Q: The target is a DUF1273 domain-containing protein from Bacillaceae, perhaps just one domain of it: MYEVLAVTGYKPHELGIFNQKHPHLPYLKKAIQKKLRALKEDTDFVWLLTSGQPGVEQWAAEALIGLKDEYPDLKLATLAPFYNQDERWKEDWKTAYEFIWEQSDYKDFISKCPYDNPAQLKMKNQFIVEKSSAFLVLYDEATPGSPDFYLTYANKKHEAADYPIFYLTPEEIEDSVREEQDGWI
The starting binder is a 67-residue minibinder: MDERVLEGLDLVPRDPERVRRHAERLGIPTRGKSTERLREMIMIFLYSEFEPYSEDVLEEIIEEALR

Computed backbone of the complex, before any changes:
Amino acid sequence: MYEVLAVTGYKPHELGIFNQKHPHLPYLKKAIQKKLRALKEDTDFVWLLTSGQPGVEQWAAEALIGLKDEYPDLKLATLAPFYNQDERWKEDWKTAYEFIWEQSDYKDFISKCPYDNPAQLKMKNQFIVEKSSAFLVLYDEATPGSPDFYLTYANKKHEAADYPIFYLTPEEIEDSVREEQDGWI
Amino acid sequence: MDERVLEGLDLVPRDPERVRRHAERLGIPTRGKSTERLREMIMIFLYSEFEPYSEDVLEEIIEEALR
């Protein structure tokens, strides 16, 4: 099975979400949670792994925490690229990150130093792919964006090993929300 | 393209050799890409990583990353 599921996706600005009070955000979080539930059933993953970045990574971590009552074996891992990555972030994202960090069953720093240069961000992407068994990305190939930089490494691993890549598209999220509102299961 | 990414292109060097070095440092594949395309990809990478920062420091941190 695939013990460690890494998760990333579009950043908030790529989805047009500029704060945590955006009216679509609760539906987006529900769709992410629904996908994580399905993947728990399909892969029997135990660890959700993110770097705690704003956007899909934080939303997936929050969804995972909410699933622990249903699946008590689930664990959250946060691997930050360097010390204090959130220290100059806008308050909404910083508050969410600190909660996720507190709730993480495992947490560590990929570079054991403060931010020094942007190569540390590349190293974070490489390390998370290296340490994971499977990859989930909120991404649509028709709308290229920041997830491409992670997918460079994930695709190489997929071609070289048994490393599945799962996708959740913005369109699938919209369809899932519509089904839930219409009362369909 | 995000308007902030487009506006931020002025922060990215224009010298082809510097652009190539930054792209390689970030793990951006450089083969077969124009200098202008690489500048766009560099800015997309950096903006996505630093976009959570407060607006008053965002330009500064991106400029520092590109030195």
């Amino acid at each position: 099975m695939y013990e460690v599921l890494a998760v990333t996706g579009y950043k908030p600005h790529e989805l047009g979400i500029f704060n945590q009070k955006h009216p679509h955000l609760p539906y987006l979080k529900k769709a992410i949670q629904k996908k994580l539930r399905a993947l728990k059933e399909d892969t029997d993953f135990v660890w959700l792994l993110t770097s705690g970045q704003p956007g899909v990574e934080q939303w997936a971590a929050e969804a995972l925490i909410g699933l622990k009552d249903e699946y008590p074996d689930l664990k959250l891992a946060t691997l930050a690229p360097f010390y204090n990555q959130d220290e100059r972030w806008k308050e909404d994202w910083k508050t969410a990150y600190e909660f996720i960090w507190e709730q993480s069953d495992y947490k560590d720093f990929i570079s054991k130093c403060p931010y020094d240069n942007p190569a540390q961000l590349k190293m974070k992407n490489q390390f998370i792919v290296e340490k994971s068994s499977a990859f989930l990305v909120l991404y649509d190939e028709a709308t290229p964006g920041s997830p491409d930089f992670y997918l460079t490494y994930a695709n190489k691993k997929h071609e070289a090993a048994d490393y599945p890549i799962f996708y959740l598209t913005p369109e699938e999220i919209e369809d899932s929300v519509r089904e839930e509102q219409d009362g369909w299961i | 393209m995000d308007e902030r990414v487009l506006e931020g292109l002025d922060l990215v060097p224009r010298d082809p050799e510097r652009v190539r070095r930054h792209a390689e440092r970030l793990g951006i594949p450089t083969r077969g890409k124009s200098t202008e395309r690489l500048r766009e990809m560099i800015m997309i990478f950096l903006y996505s990583e630093f976009e959570p920062y407060s607006e008053d420091v965002l330009e500064e941190i991106i400029e520092e990353a590109l030195r």
Where on the target does it sit?

A: The modelled binder covers target helix residues around Pro12 to Glu14, Pro118 to Asn125 and Ser146 to Tyr153, plus loop residues including Lys11, Gln53, Pro54 and Arg88 to Lys90. The site mixes nonpolar patches with charged residues. Structures and effects alike are computed, not measured: each effect comes from comparing how a structure prediction model rates the interfaces. Whether any of these designs really binds is unknown.

Q: What is the impact of the edit D2Y/E49L on binding strength?

A: Predicted binding strength decreases by a large margin, so the starting design stays the running best. In it, the binder's Asp2, in a loop, packs on the target's His13. Glu49, in helix 3, forms salt bridges with Lys11 and Lys124 and packs on Leu121. The mutant has no reliable placement, so its new contacts can't be read. Leucine can't offer the lysines a negative charge, a likely factor, though the two edits aren't separated.

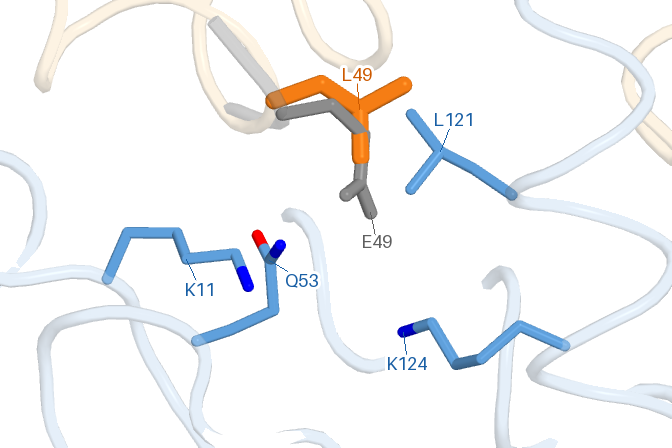
Close-up of E49L with the target's Lys11, Gln53, Leu121 and Lys124; old side chain gray, new one orange, target residues blue. Here and below, any dashes link polar atoms that lie close in one sampled model; the discussion ignores those that don't recur across predictions.

Q: Compared with the running best, does R25L improve binding?

A: Yes, binding is predicted to improve clearly, and this mutant becomes the running best. Arg25, in helix 2, packs on the target's Pro118 and Ala119, and its backbone hydrogen-bonds to Lys122. Leu25 keeps the packing but loses that hydrogen bond. Presumably an uncharged, nonpolar side chain suits this patch better.

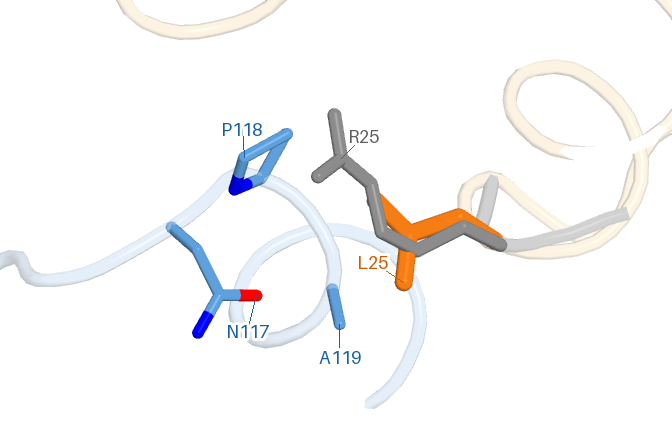
Close-up of R25L beside the target's Asn117, Pro118 and Ala119.

Q: Does L25R/M43L/E51L/A65V improve the affinity?

A: No, predicted affinity drops sharply, and the running best keeps Leu25. Before the edit, Leu25 packs on Pro118 and Ala119, Glu51 (loop) on His13, and Ala65 (helix 4) on Pro118, while Met43 (helix 3) has no steady contact. Afterwards the model can't settle where the binder sits. Putting a charge back at position 25 probably hurts, but four edits arrive together and none can be singled out.

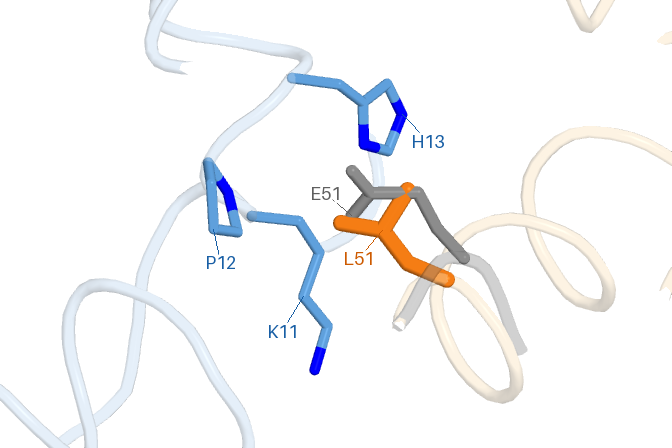
Close-up of E51L with the target's Lys11, Pro12 and His13.

Q: Pick the right word for the F45D/F50Y mutant's binding: stronger or weaker?

A: Weaker, by a large predicted margin; the running best is unchanged. Both residues are in helix 3: Phe45 packs on the target's Leu121 and Phe149, and Phe50 on Tyr115 and Leu121. No trustworthy arrangement replaces these contacts. Aspartate's charge is a likely misfit for the nonpolar Leu121 and Phe149, though the tyrosine may also contribute.

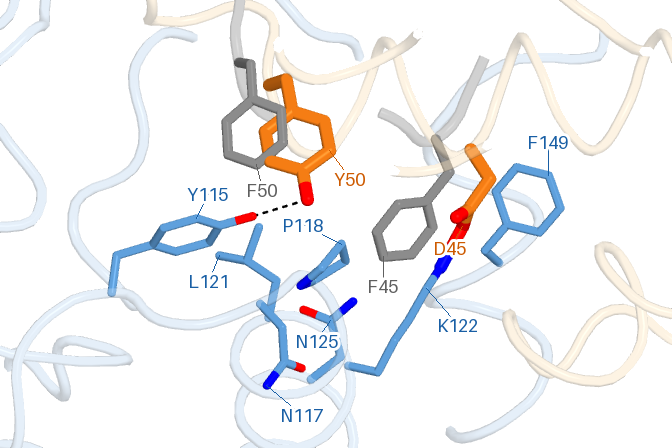
Close-up of F45D and F50Y among target residues including Tyr115, Leu121, Asn125 and Phe149.

Q: Does the binder bind better with G27E/V57W?

A: No, much worse by prediction, so the running best stands. Gly27, in a loop, only brushes the target's Lys122, Thr152 and Tyr153. Val57, in helix 4, packs on Arg88. The mutant's position is too uncertain to show new contacts. Both replacements are much larger, so crowding is a possible cause.

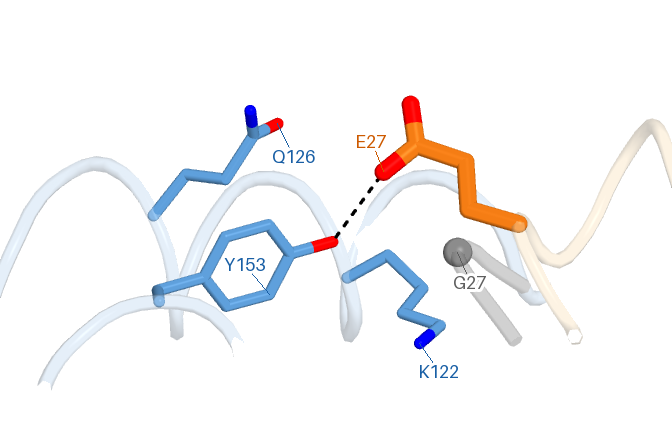
Close-up of G27E near the target's Lys122, Gln126 and Tyr153.

Q: Is D2N/L26Y/E51N/V57L an upgrade or a downgrade?

A: A downgrade, and a large one in the predictions; the running best is kept. Asp2 and Glu51 both pack on His13, Leu26 (helix 2) on Pro118, and Val57 on Arg88. The model finds no dependable pose for the mutant. The old contacts don't reveal which of the four edits does the damage.

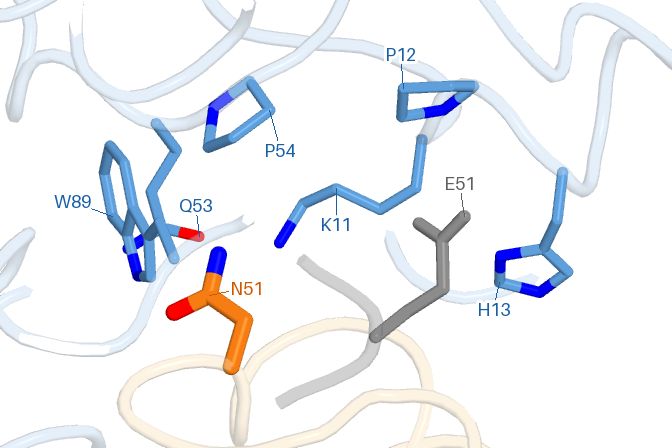
Close-up of E51N, laid onto the earlier design's pose, with target residues including Lys11, His13, Pro54 and Trp89.

Q: And the impact of D2N/I44M/Y47W/Y53E on binding strength?

A: Predicted binding strength decreases greatly, leaving the running best in place. This time the contacts are readable. Asn2 loses His13, while Trp47 (helix 3) stays on it as Tyr47 did. Met44 (helix 3) keeps Phe149 and adds Gly145. Tyr53, in a loop, packs on Arg88 and Trp89; Glu53 packs on Lys90 instead and pairs backbone to backbone with Arg88. Glu49 gains hydrogen bonds to Gln53 and the backbone of Phe50 gains one to Trp89, but Pro52 loses Pro54, Trp89 and its backbone pairing with Lys90. Losing tyrosine's aromatic ring beside Trp89 may be part of the cost.

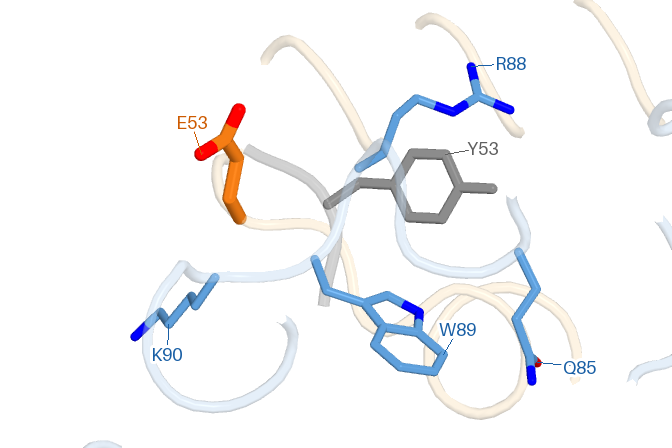
Close-up of Y53E with the target's Gln85, Arg88, Trp89 and Lys90.

Q: Compared with the running best, does I44R improve binding?

A: No, binding is predicted to decline, plainly but not drastically, so Ile44 stays in the running best. Ile44 packs on Phe149. Arg44 does too, and adds Gly145, while Glu51 gains a salt bridge with Lys90. The extra contacts don't compensate, perhaps because a charged side chain suits Phe149 less well than a nonpolar one.

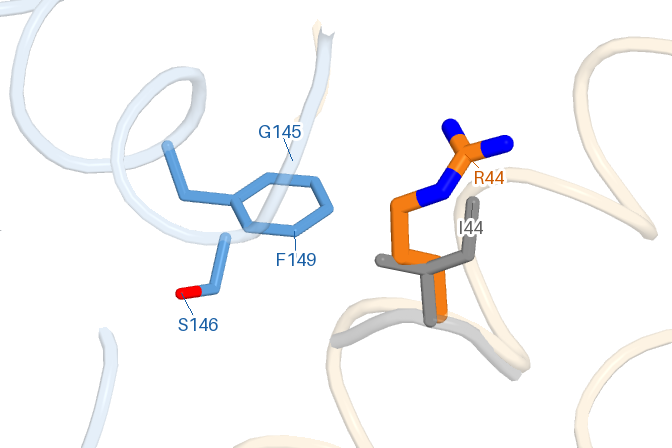
Close-up of I44R with the target's Gly145, Ser146 and Phe149.

Q: Does I44Q/A65L improve the affinity?

A: No, predicted affinity drops heavily; the running best is unchanged. Gln44 has no steady contact where Ile44 packs on Phe149. Leu65 reaches further than Ala65, touching Tyr115 and Asn117 as well as Pro118. Elsewhere, Tyr47 loses His13 and Ile61 (helix 4) loses Tyr115. Glutamine's polarity probably suits Phe149 poorly, but the share due to each edit is unknown.

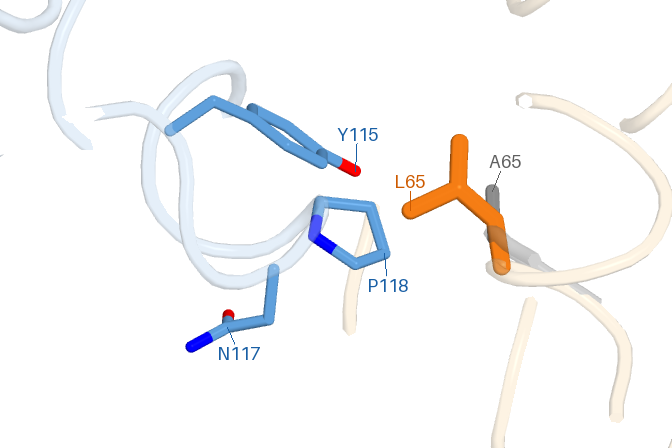
Close-up of A65L with the target's Tyr115, Asn117 and Pro118.

Q: For I44L/S48Y/S54Y/I61H, is binding stronger or weaker?

A: Weaker, by a wide predicted margin, and the running best remains. There, Ile44 packs on Phe149 and Ile61 on Tyr115, the backbone of Ser48 (helix 3) hydrogen-bonds to Lys11, and Ser54 (loop) grazes Arg88 and Lys90. None of this can be traced in the mutant, whose placement is unclear. Swapping two small serines for bulky tyrosines may cause crowding, though any of the four edits could matter.

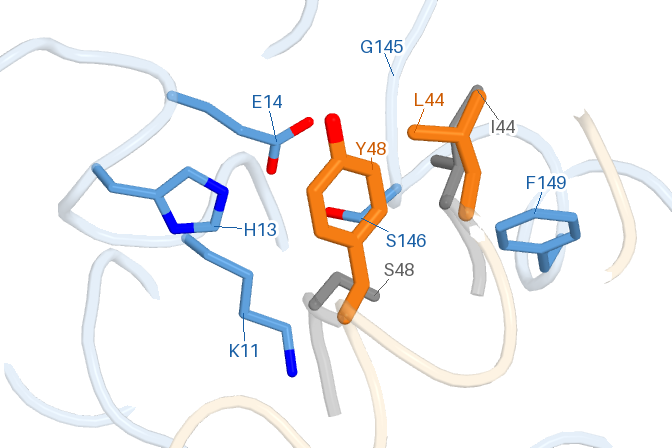
Close-up of I44L and S48Y with target residues including Lys11, His13, Gly145 and Phe149.

Q: Does the binder bind better with E51P alone?

A: No, far worse by prediction; the running best keeps Glu51. That residue packs on His13, and with proline there the model gives no firm pose. As a single edit, the loss belongs to it, but one contact with His13 doesn't explain a fall this large.

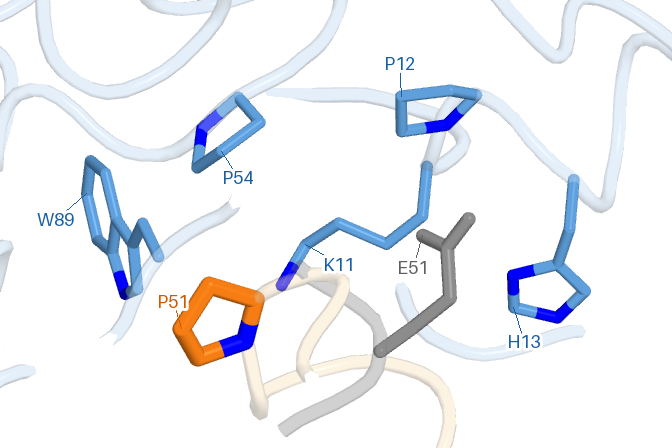
Close-up of E51P, laid onto the earlier design's pose, with target residues including Lys11, His13, Pro54 and Trp89.

Q: Is L25R/F45H an upgrade or a downgrade?

A: A large downgrade, as predicted, so the running best holds. Leu25 packs on Pro118 and Ala119, and Phe45 on Leu121 and Phe149. With both replaced, the binder's position becomes unreliable. Both new side chains are more polar than the old ones, a probable mismatch with these largely nonpolar surfaces, but the edits aren't separated.

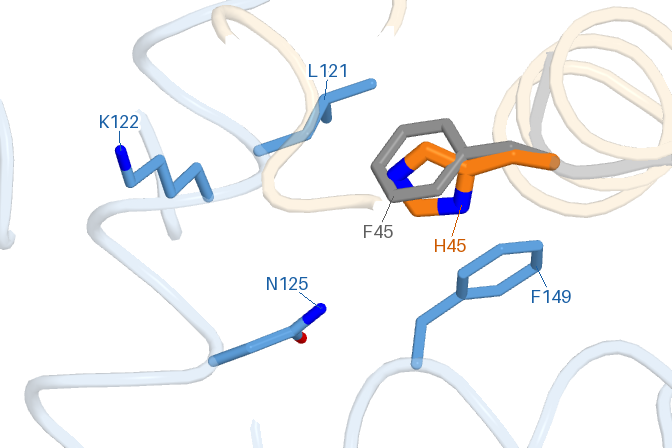
Close-up of F45H with the target's Leu121, Lys122, Asn125 and Phe149.

Q: What is the impact of F50W on binding strength?

A: Predicted binding strength decreases greatly, and Phe50 stays in the running best. Trp50 still packs on Tyr115 and Leu121, as Phe50 does, but Ile61 loses Tyr115. Tryptophan's greater size may be what displaces that neighbor.

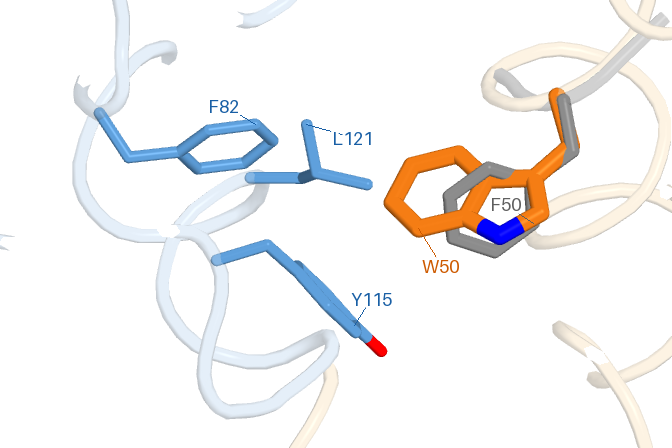
Close-up of F50W with the target's Phe82, Tyr115 and Leu121.

Q: Compared with the running best, does G27R/F45L/E51S/Y53F improve binding?

A: No, binding is predicted to decline severely; nothing is carried forward. Gly27 only brushes Lys122, Thr152 and Tyr153, Phe45 packs on Leu121 and Phe149, Glu51 on His13, and Tyr53 on Arg88 and Trp89. The mutant's contacts can't be trusted. Arginine, like glutamate earlier, is far bulkier than Gly27, so crowding is possible, but the other three edits may share the blame.

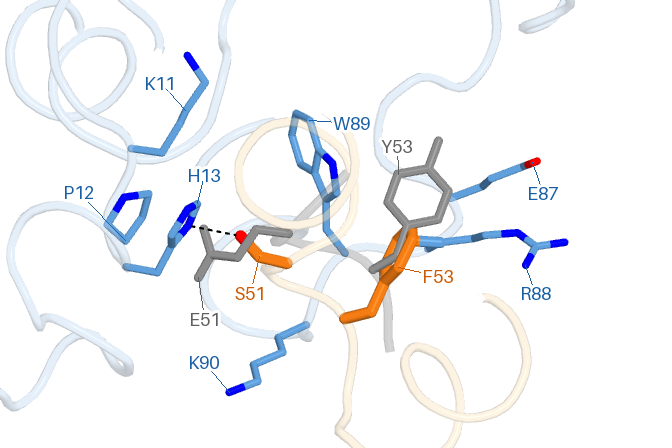
Close-up of E51S and Y53F with target residues including Lys11, His13, Arg88 and Trp89.

Q: Does F45L/Y53R improve the affinity?

A: No, predicted affinity falls a long way, and the running best survives. Leu45 keeps Phe149 but loses Leu121, and Arg53 only skims Arg88 and Trp89. The whole binder shifts: Leu25 loses Ala119, Glu51 loses His13 and Pro52 loses Pro54. Repulsion between Arg53 and the target's like-charged Arg88 may contribute, alongside the change at 45.

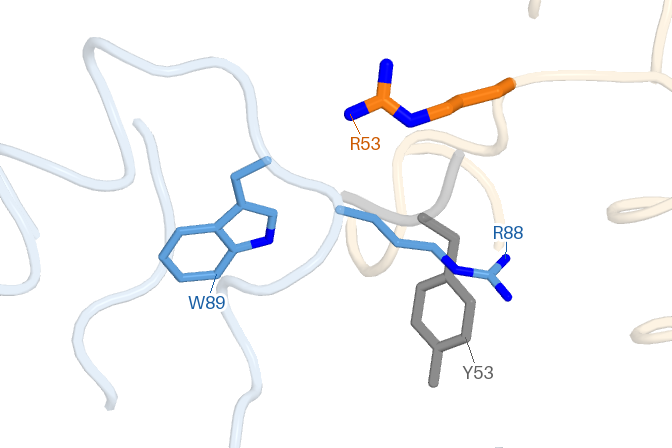
Close-up of Y53R with the target's Arg88 and Trp89, the old binder laid onto the new pose.

Q: For E51A/P52G, is binding stronger or weaker?

A: Stronger, by a clear predicted step, and this mutant becomes the running best. Ala51 packs on Lys11 rather than His13. Gly52 gives up Pro52's packing on Pro54 and Trp89 but keeps the backbone pairing with Lys90. Ile44 gains Ser146, and Glu49 gains a hydrogen bond to Gln53. Smaller side chains may let this loop fit more comfortably, though the pair is untested separately.

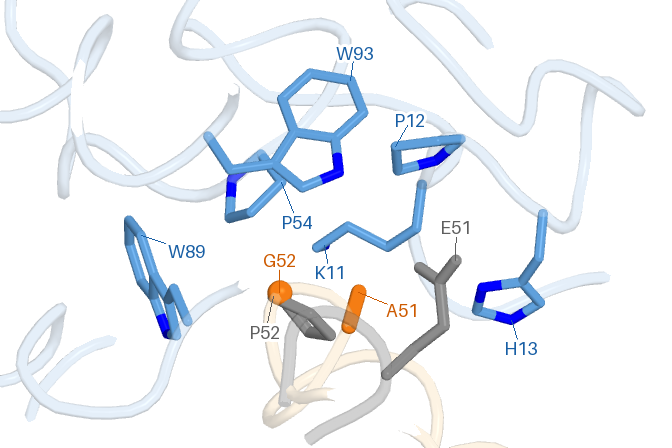
Close-up of E51A and P52G with target residues including Lys11, His13, Pro54 and Trp89.

Q: Does the binder bind better with F45R?

A: No, much worse by prediction, so Phe45 remains in the running best. Arg45 still packs on Leu121 and Phe149, and its side chain adds hydrogen bonds to Leu121's backbone and to Asn125. The backbone of Glu24 gains one to Lys122, and Ile44 trades Ser146 for Gly145. Glu49 loses Gln53 and Ile61 loses Tyr115. A charge against Leu121 and Phe149 probably costs more than the new hydrogen bonds return.

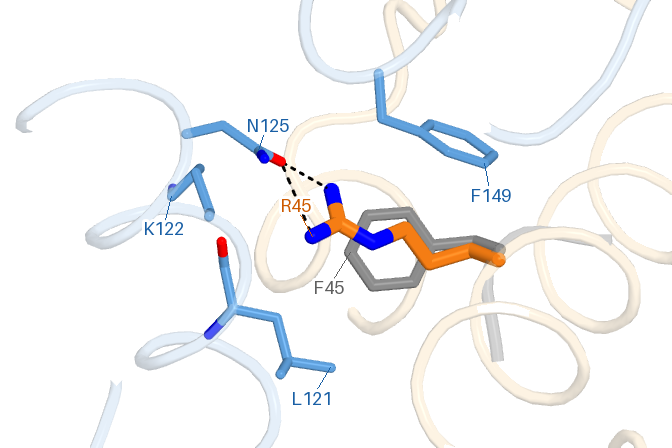
Close-up of F45R with the target's Leu121, Lys122, Asn125 and Phe149.

Q: Is L11R/M41R/Y47I/S48G an upgrade or a downgrade?

A: An upgrade, a clear one in the predictions, and it becomes the running best. Met41, in helix 3, only brushes Phe149; Arg41 packs on Phe149 and Asp148 and forms a salt bridge with Asp148. Ile47 packs on His13, which Tyr47 merely grazes in the previous design. Gly48 touches its surroundings as lightly as Ser48, and position 11, in helix 1, has no steady contact either way. Ile44 swaps Ser146 for Gly145, and Leu46 gains Pro118. The opposite charges at Arg41 and Asp148 offer a likely reason, but the four edits aren't tested apart.

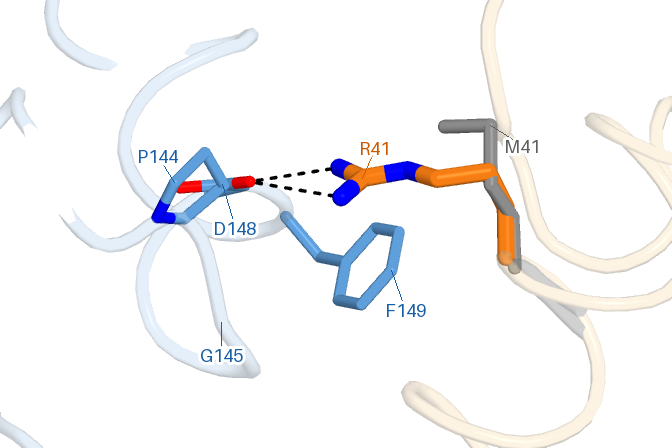
Close-up of M41R with the target's Pro144, Gly145, Asp148 and Phe149.

Q: Which design is best overall?

A: This last one, predicted to bind far better than the start. It combines R25L, E51A/P52G and L11R/M41R/Y47I/S48G: MDERVLEGLDRVPRDPERVRRHAELLGIPTRGKSTERLRERIMIFLIGEFAGYSEDVLEEIIEEALR

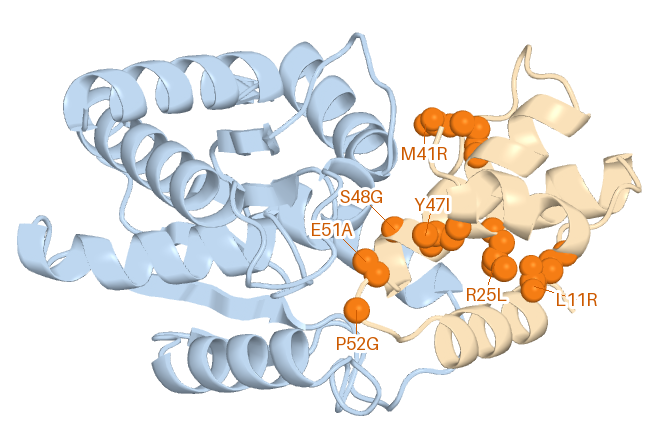
The whole final complex, target pale blue and binder pale orange, with side chains that differ from the start as orange spheres.

Q: So what does this target want from a binder?

A: The predictions favor a nonpolar core with charges matched around it. Leu25, Leu26 and Ala65 suit the patch at Pro118 and Ala119; arginine at 25 is disfavored. Phe45 and Phe50 cover Tyr115, Leu121 and Phe149, and no replacement tried at either helps: arginine at 45 and tryptophan at 50 each fail alone. Ile44 is best left nonpolar against Phe149, since arginine alone weakens it; methionine and leucine fail only in groups.

Around that core, Glu49 answers Lys124, Arg41 answers Asp148, and Glu60, never edited, answers Arg88. Ala51 and Gly52 are favored as a pair near Lys11 and Lys90, while proline at 51 is one to avoid. Keeping Tyr53 on Arg88 and Trp89, and Gly27 small, looks prudent, but the evidence there comes only from grouped edits.